A tryptophan on a beta strand is the most distinctive residue of this site on ThiS from Flexivirga. Its broad indole ring shares the surface with aliphatic side chains and a mixture of acidic and basic ones. The binder is a nanobody of 121 residues, numbered sequentially along its chain like the target, with no antibody numbering scheme. All structures here are models, and every statement about binding is a prediction from a modeled interface, never a measurement.

Target sequence: MHEVTVRYWAAAQAAAGTHEERLTAADLGQLRDAALHAHPGLESVLRMSSFLLDGRRVDGSAALPADSIVEVLPPFAGG

Starting nanobody: QVQLVESGGGLVQAGGSLRLSCAASGFSVDDSAAYWYRQAPGKEREWVAAIVGGRGRIRYADSVKGRFTISRDNAKNTVYLQMNSLKPEDTAVYYCNVLFDTPYGDVGIYWGQGTQVTVSA

Folding the sequences together gives this model.
Amino acid sequence: MHEVTVRYWAAAQAAAGTHEERLTAADLGQLRDAALHAHPGLESVLRMSSFLLDGRRVDGSAALPADSIVEVLPPFAGG
Amino acid sequence: QVQLVESGGGLVQAGGSLRLSCAASGFSVDDSAAYWYRQAPGKEREWVAAIVGGRGRIRYADSVKGRFTISRDNAKNTVYLQMNSLKPEDTAVYYCNVLFDTPYGDVGIYWGQGTQVTVSA
């Protein structure tokens, strides 16, 4: 079972109602789906956000190692 | 004013050790997400290690596991990278990158200026 830590920043934090949670996901696509299922209010924010895997930008269906850390950065946060 | 200052780089023989520091000012590293990256000449910048959140969750790139240790001293507002068993392929400029909550409810993202590590054979 692939659990990862997801951290929400700025507008994503507000929409999720939490800064950090654990989700089951083996890739970035599964992570988006799990986060949206847990927090339906994230829909537009997730669509506009960039993602860092252990500090490295990732996109698409990038694989997520177990216990890795994903940062969710809405566009206003930059980089 | 937010600043990140890396230090501790230098020239060292293969097998040697260095400790890099990333001293922060203008925000607290306590609940931050801190990352070390490195960039060798002509190569893309690559992630090395992370220490994240108030609990200090730690991750390493495969190429450095067992040799490098990341840590954080909240009292000194500083993130460290202890590098042991250094190899010539570790030669690079090392950068710290920190994400933190600003007082305005957004995220600050800052990079240090880098510190050179050179490992001779």
């Amino acid at each position: 079972m692939h659990e990862v830590t997801v951290r929400y920043w700025a507008a994503a934090q507000a929409a999720a109602g939490t800064h950090e949670e654990r989700l089951t996901a083996a890739d970035l696509g599964q992570l988006r789906d799990a986060a949206l299922h847990a927090h339906p209010g994230l829909e537009s924010v997730l669509r506009m956000s960039s993602f860092l895997l252990d500090g490295r930008r990732v996109d698409g269906s990038a694989a997520l190692p177990a216990d890795s850390i994903v940062e969710v950065l809405p566009p206003f946060a930059g980089g | 004013q937010v600043q990140l200052v890396e230090s501790g780089g230098g020239l060292v023989q293969a097998g040697g050790s260095l400790r890099l520091s990333c001293a922060a000012s203008g925000f607290s590293v306590d609940d931050s997400a801190a990352y070390w990256y490195r960039q060798a000449p002509g190569k893309e910048r690559e992630w090395v290690a992370a220490i994240v959140g108030g609990r200090g969750r730690i991750r390493y790139a495969d190429s450095v596991k067992g040799r490098f240790t990341i840590s954080r001293d909240n009292a000194k507002n500083t993130v460290y990278l202890q590098m042991n068993s250094l190899k010539p392929e570790d030669t690079a400029v090392y950068y710290c990158n920190v994400l933190f909550d600003t007082p305005y409810g957004d995220v600050g993202i800052y990079w240090g200026q880098g510190t050179q590590v050179t490992v001779s054979a």

At the start, the nanobody's CDR3 covers the target's Trp9, Leu73 and Phe76, while CDR2 lies over Thr5, Arg7 and Ile69. The binder's Tyr35, Tyr37 and Trp47 meet the target loop around Asp54 and Gly55. Each mutant is made from the running best and compared with it.

## Mutant 1: positions 53 and 107

With p.Gly53Leu in CDR2 and p.Val107Ile in CDR3, computed binding goes down. Beforehand, the binder's Gly53 only grazes the target's Arg7, and Val107 rests against the target's Trp9 and Leu73. The mutant has no reliable placement, so its contacts are unknown. Leucine may crowd a spot that suits glycine, though either replacement could be responsible. The starting design remains the running best.

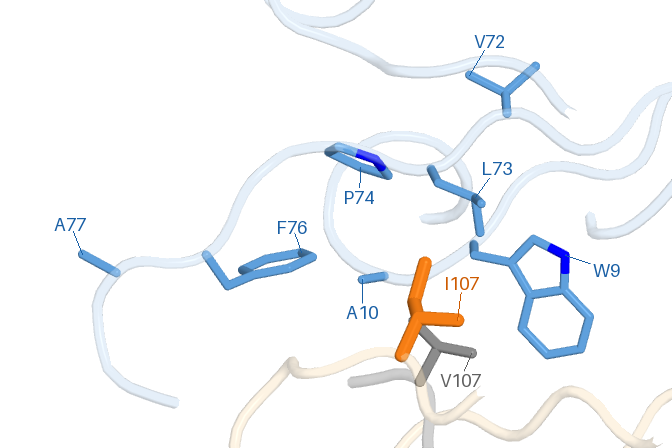
The p.Val107Ile replacement near the target's Trp9, Leu73 and Phe76, with the old side chain gray, the new one orange and target residues blue. The close-ups each come from a single predicted structure, whose polar contacts are dashed; the text follows the consensus of the predictions, so the two can differ.

## Mutant 2: positions 59 and 109

The pair p.Arg59Gln in CDR2 and p.Ile109Val in CDR3 is predicted to diminish binding. The binder's Arg59 lies along the target's Asp54, Asp67 and Ile69 and hydrogen-bonds to the Asp67 backbone, whereas Ile109 just brushes the target's Leu73. The mutant's position is uncertain. Losing a positive charge beside these aspartates is a plausible cost, and neither replacement is kept.

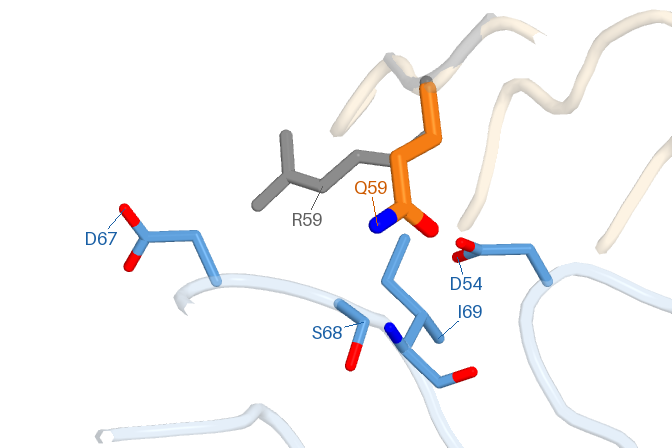
The p.Arg59Gln replacement, laid onto the earlier pose, with the target's Asp54, Asp67 and Ile69.

## Mutant 3: positions 33 and 99

Combining p.Ala33Ser in CDR1 with p.Leu99Lys in CDR3 sends computed binding sharply up. The binder's Ala33 hardly reaches the target, but the serine hydroxyl hydrogen-bonds to the target's Arg7 and Glu71. The binder's Leu99 lies against the target's Trp9, Glu71 and Leu73; lysine keeps the Trp9 contact and forms a salt bridge with Glu71.

Elsewhere, the binder's Asp31 gains a salt bridge with the target's Arg7, while the binder's Tyr37 loses its hydrogen bond to the target's Arg56 backbone. Supplying polar partners for charged target residues probably helps, although the credit cannot be divided. Both replacements enter the running best.

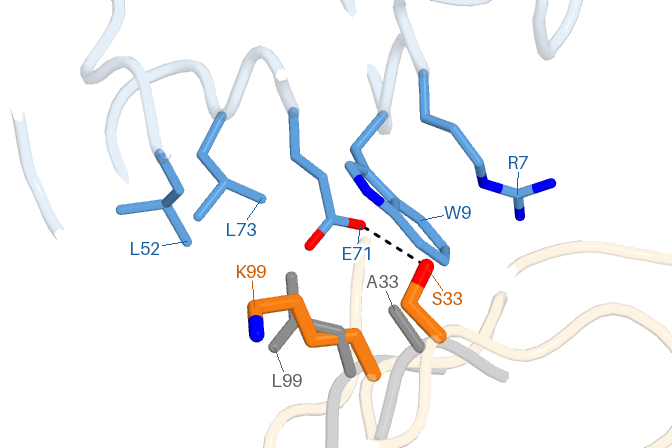
The p.Leu99Lys and p.Ala33Ser replacements with the target's Arg7, Trp9, Glu71 and Leu73.

## Mutant 4: positions 35 and 57

After p.Tyr35Ser in CDR1 and p.Arg57Tyr in CDR2, computed binding falls. The binder's Tyr35 covers the target's Asp54, Gly55 and Glu71 and hydrogen-bonds to Glu71, while the much shorter serine makes no lasting contact. Tyrosine at 57 touches the target's Thr5 and Glu20 but lacks arginine's hydrogen bond to the former and salt bridge to the latter. The binder's Ser33 also trades its bond to the target's Arg7 for contact with Trp9. These polar losses may add up, and the mutant is dropped.

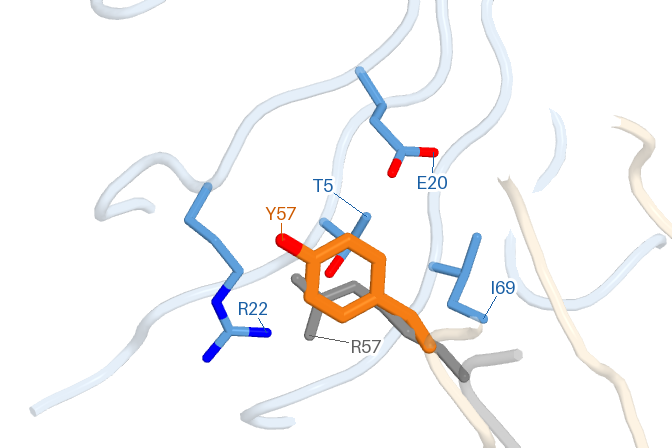
The p.Arg57Tyr replacement with the target's Thr5, Glu20 and Arg22.

## Mutant 5: positions 31 and 101

Together, p.Asp31Tyr in CDR1 and p.Asp101Glu in CDR3 are predicted to diminish binding greatly. In the running best, Asp31 holds the target's Arg7 through a backbone hydrogen bond and a salt bridge, and Asp101 sits against the target's Trp9. No dependable pose emerges for the mutant. Tyrosine cannot form that salt bridge, and glutamate extends a negative charge near the indole, so either could contribute. Neither is retained.

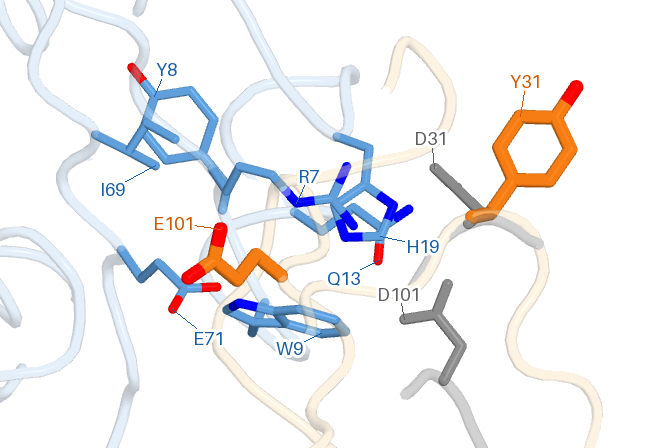
The p.Asp31Tyr and p.Asp101Glu replacements, laid onto the earlier pose, with the target's Arg7, Trp9 and His19.

## Mutant 6: positions 57 and 101

Computed binding goes up with p.Arg57Lys in CDR2 and p.Asp101Asn in CDR3. The binder's Arg57 bonds to the target's Thr5 and Glu20. Lysine still touches Thr5 but turns toward Ile69 and Asp67, making a salt bridge and a backbone hydrogen bond with the aspartate. Like arginine, it sits near the like charge of the target's Arg22.

The binder's Asn101 keeps the contact with the target's Trp9 without carrying a charge, and the binder's Ile109 settles against the target's Leu73. The new charge pairing or the neutral neighbor for the indole could explain the gain. Both replacements are carried forward.

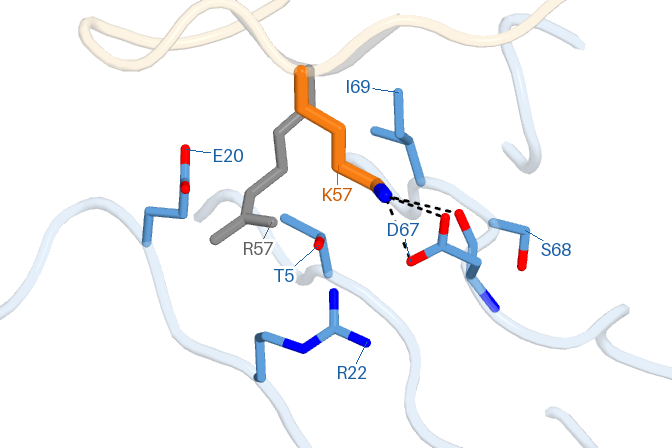
The p.Arg57Lys replacement with the target's Thr5, Arg22, Asp67 and Ile69.

## Mutant 7: positions 50 and 53

Introducing p.Ala50Tyr and p.Gly53Tyr, both in CDR2, drives computed binding far down. The binder's Ala50 skims the target's Ile69, and Gly53 skims the target's Arg7 and Glu20. The mutant cannot be placed with confidence. Light contact need not mean spare room, and these aromatic rings may be too large for the space. The running best is unchanged.

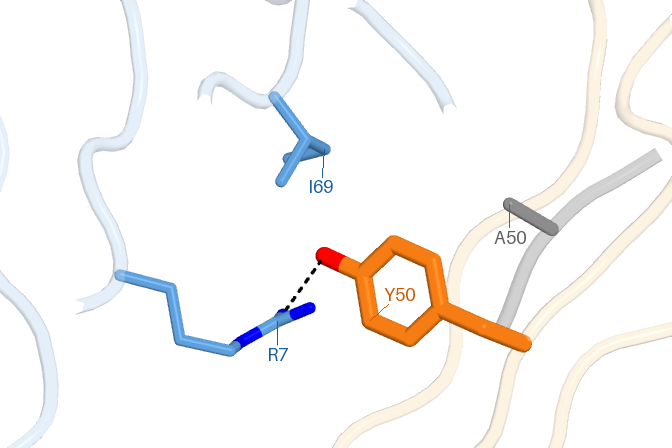
The p.Ala50Tyr replacement with the target's Arg7 and Ile69.

## Mutant 8: positions 99 and 109

The CDR3 replacements p.Lys99Phe and p.Ile109Trp are predicted to diminish binding severely. Lysine at 99 contacts the target's Trp9, and phenylalanine adds Leu52 and Leu73. Tryptophan at 109 leaves the target's Leu73 for its tail, touching Gly78 and forming a backbone hydrogen bond with Gly79. The binder's Asn101 also gains a hydrogen bond to the target's Gln13.

These added contacts do not explain the loss. Removing a positive charge near the target's Glu71 might, although the Lys99 salt bridge is not seen in the running best. The mutant is set aside.

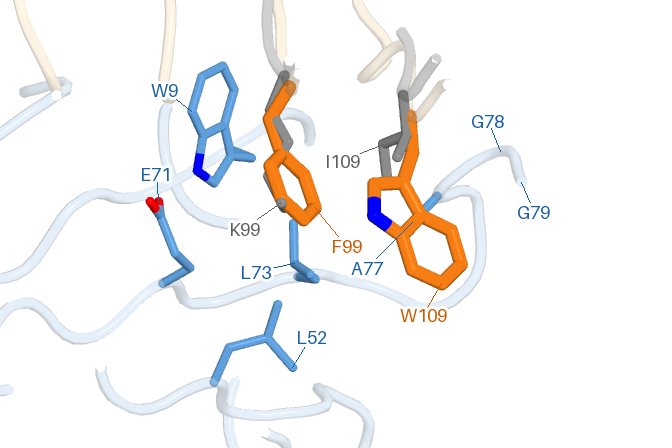
The p.Lys99Phe and p.Ile109Trp replacements with the target's Trp9, Leu52, Leu73, Gly78 and Gly79.

## Mutant 9: positions 35 and 100

For p.Tyr35Lys in CDR1 with p.Phe100Tyr in CDR3, computed binding drops steeply. The binder's Tyr35 spans the target's Asp54, Gly55 and Glu71, whereas Phe100 has only marginal contact with the target's Trp9. The new arrangement is unresolved. Lysine suits the acidic surroundings in charge, but it probably cannot stand in for a flat ring and its hydroxyl. Both replacements are discarded.

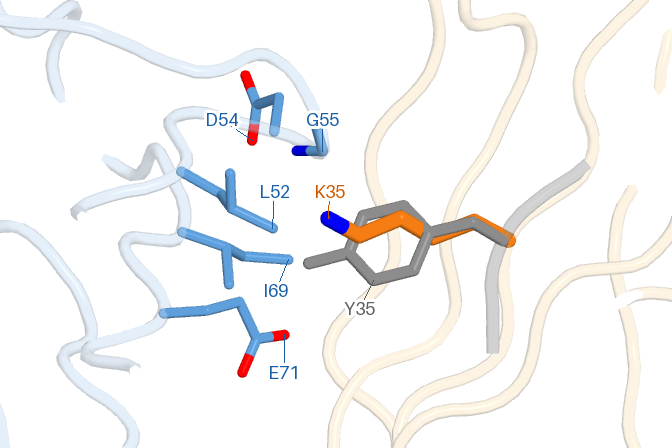
The p.Tyr35Lys replacement, laid onto the earlier pose, with the target's Asp54, Gly55 and Glu71.

## Mutant 10: positions 58 and 107

Pairing p.Ile58Thr in CDR2 with p.Val107Met in CDR3 is predicted to boost binding. Neither residue at binder position 58 makes sustained contact with the target. Methionine at 107 meets the same target residues as valine, namely Trp9, Leu73 and Phe76, while the binder's Ile109 slips off Leu73. The contacts offer no clear explanation. Flexible methionine may fit the hydrophobic patch more closely, or threonine may act indirectly on its loop. This mutant becomes the running best.

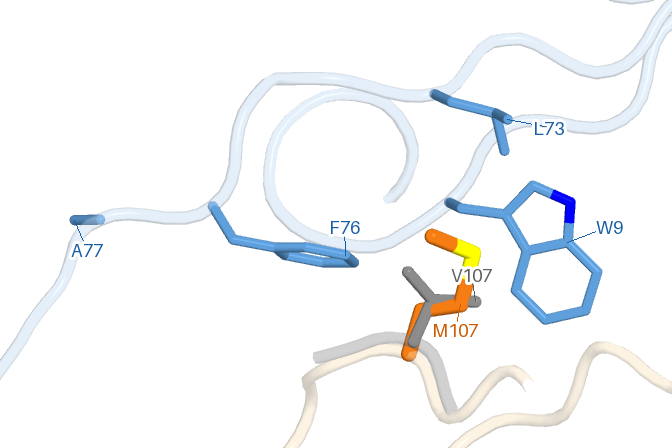
The p.Val107Met replacement with the target's Trp9, Leu73 and Phe76.

## Mutant 11: positions 31 and 59

With p.Asp31Ser in CDR1 and p.Arg59Tyr in CDR2, computed binding goes down by a wide margin. The binder's Asp31 pairs with the target's Arg7 and now also hydrogen-bonds to His19. The binder's Arg59 forms a salt bridge with the target's Asp54 and lies along Asp67, Ser68 and Ile69. The mutant yields no trustworthy pose, plausibly because both charge pairs are removed at once. It is not carried forward.

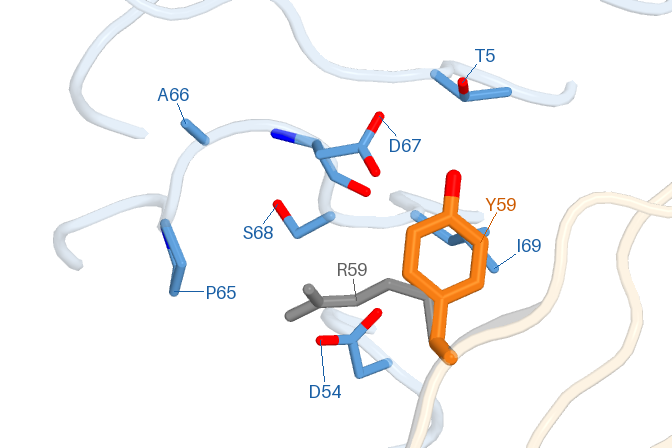
The p.Arg59Tyr replacement, laid onto the earlier pose, with the target's Asp54, Asp67, Ser68 and Ile69.

## Mutant 12: positions 35 and 59

Making p.Tyr35Asn in CDR1 alongside p.Arg59Ser in CDR2 is predicted to diminish binding strongly. The binder's Tyr35 and Arg59 both engage the target's Asp54, one by close contact and the other by a salt bridge. Where the mutant sits is unclear. Asparagine and serine remain polar but are likely too short to reach the same partners. The running best stands.

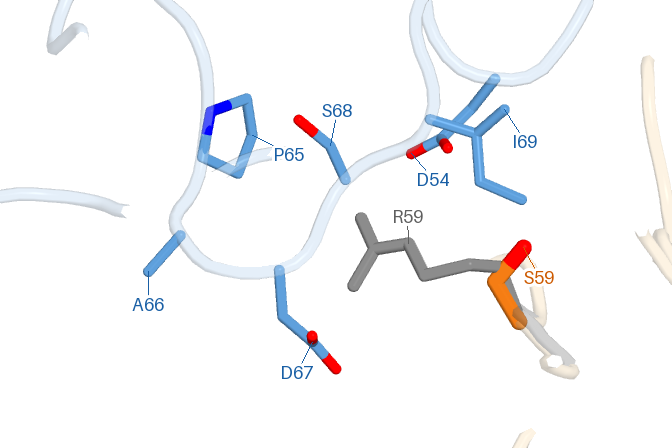
The p.Arg59Ser replacement, laid onto the earlier pose, with the target's Asp54, Asp67 and Ile69.

## Mutant 13: positions 33 and 35

The CDR1 pair p.Ser33His and p.Tyr35Leu lowers computed binding substantially. The binder's Ser33 and Tyr35 each hydrogen-bond to the target's Glu71, and Ser33 also bonds to the target's Arg7. Modeling gives no secure placement for the mutant. Histidine may be too bulky for the serine's niche, and leucine has no hydroxyl to offer the glutamate. Neither replacement stays.

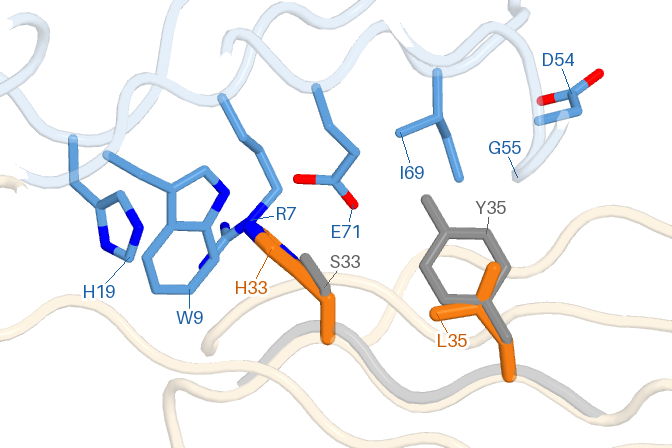
The p.Tyr35Leu and p.Ser33His replacements, laid onto the earlier pose, with the target's Arg7, Asp54, Gly55 and Glu71.

## Mutant 14: positions 31 and 109

Under p.Asp31Asn in CDR1 and p.Ile109Phe in CDR3, computed binding goes down. Asparagine preserves the backbone hydrogen bond to the target's Arg7 but loses aspartate's salt bridge and its bond to the target's His19. The binder's Ile109 only brushes the target's Phe76, and phenylalanine finds no stable contact. Since asparagine is close to aspartate in shape, the missing charge is the likelier cause, though it is not tested alone. The mutant is dropped.

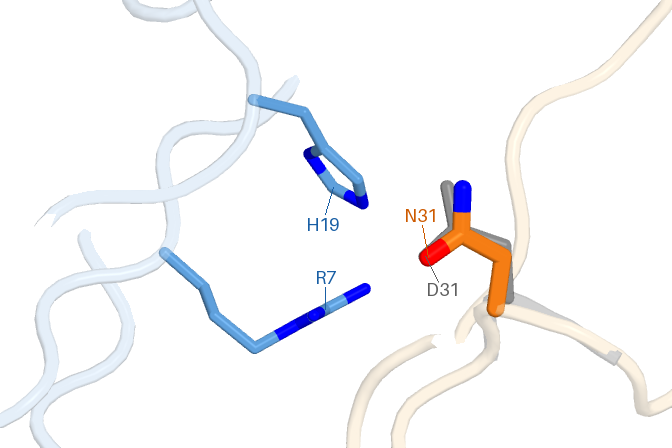
The p.Asp31Asn replacement with the target's Arg7 and His19.

## Mutant 15: positions 35 and 53

Together, p.Tyr35His in CDR1 and p.Gly53Trp in CDR2 bring a large fall in computed binding. The binder's Tyr35 bonds to the target's Glu71, and Gly53 lies at the fringe of the target's Arg7 and Glu20. The mutant's pose is too uncertain to read. Histidine keeps a ring but has less reach, and tryptophan may crowd position 53, as suspected for leucine and tyrosine. Neither is adopted.

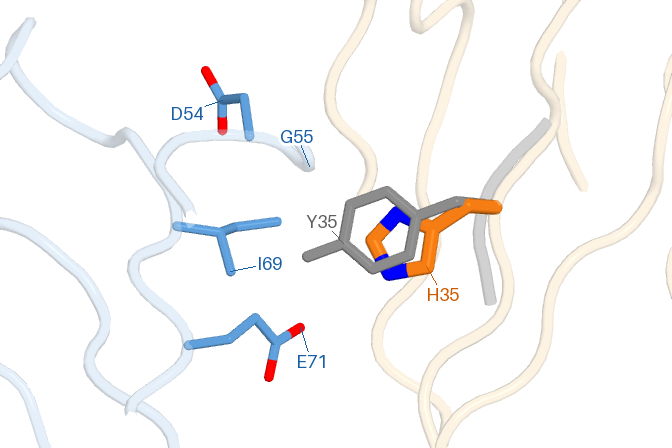
The p.Tyr35His replacement, laid onto the earlier pose, with the target's Asp54, Gly55 and Glu71.

## Mutant 16: positions 32 and 57

The combination of p.Ser32Gly in CDR1 and p.Lys57Ser in CDR2 is predicted to diminish binding markedly. Serine and glycine at 32 both merely graze the target's Arg7. At 57, serine gives up lysine's bonds to the target's Asp67 and its contact with Thr5, leaving a faint touch on Ile69. The binder's Asp31 also loses its bond to the target's His19. These losses apparently outweigh any relief from repulsion by the target's Arg22, and glycine may loosen CDR1 as well. The running best is retained.

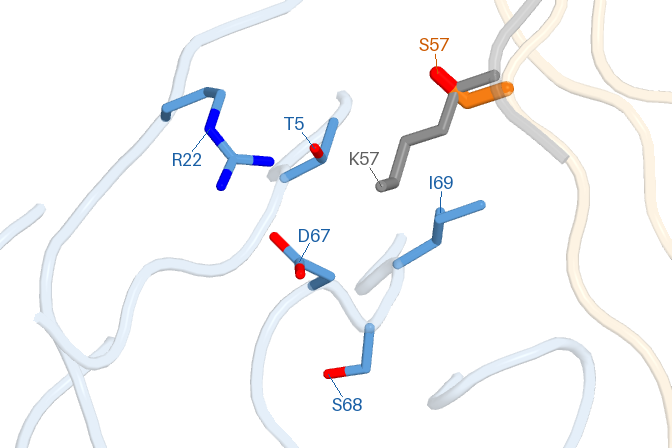
The p.Lys57Ser replacement with the target's Thr5, Arg22, Asp67 and Ile69.

## Mutant 17: positions 33 and 52

Given p.Ser33Tyr in CDR1 and p.Val52Trp in CDR2, computed binding goes far down. The binder's Ser33 links the target's Arg7 and Glu71, and Val52 nestles against the target's Arg7 and Ile69. No convincing pose is found for the mutant. Large rings converging on the same arginine probably overfill the space, and both replacements are left out.

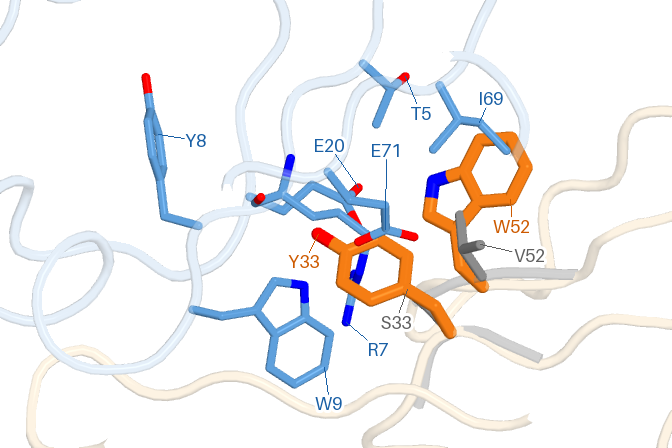
The p.Ser33Tyr and p.Val52Trp replacements, laid onto the earlier pose, with the target's Arg7, Ile69 and Glu71.

## What the target wants

The best design overall is mutant 10, which carries p.Ala33Ser, p.Arg57Lys, p.Ile58Thr, p.Leu99Lys, p.Asp101Asn and p.Val107Met. Its predicted binding is far better than that of the starting design, and its modeled interface is moderately confident.

Final nanobody: QVQLVESGGGLVQAGGSLRLSCAASGFSVDDSSAYWYRQAPGKEREWVAAIVGGRGKTRYADSVKGRFTISRDNAKNTVYLQMNSLKPEDTAVYYCNVKFNTPYGDMGIYWGQGTQVTVSA

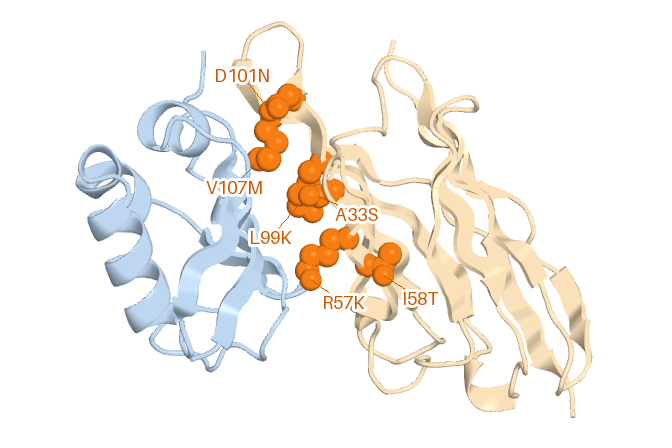
The whole final complex, with the target pale blue, the binder pale orange and the side chains that differ from the start as orange spheres.

Because replacements come in pairs, preferences at individual positions are inferences. Around the target's Arg7 and Glu71, the predictions favor a polar network from the binder: an acid at 31, a small hydroxyl at 33 and tyrosine at 35. Every mutant that replaces Tyr35 fares worse. Along the target's Asp54 and Asp67, they favor long, positive side chains, with lysine at 57 and arginine at 59. The binder's Tyr37 and Trp47 cover the target loop from Asp54 to Arg56, although neither is varied.

Over the target's Trp9, Leu73 and Phe76, the favored binder combination is lysine at 99, neutral asparagine at 101 and flexible, hydrophobic methionine at 107. The predictions argue against bulky residues at binder positions 33, 50, 52 and 53, aromatic rings at 109, and removing the charges at 31, 57 or 59. Overall, they favor matched charges and close-fitting side chains over added aromatic surface.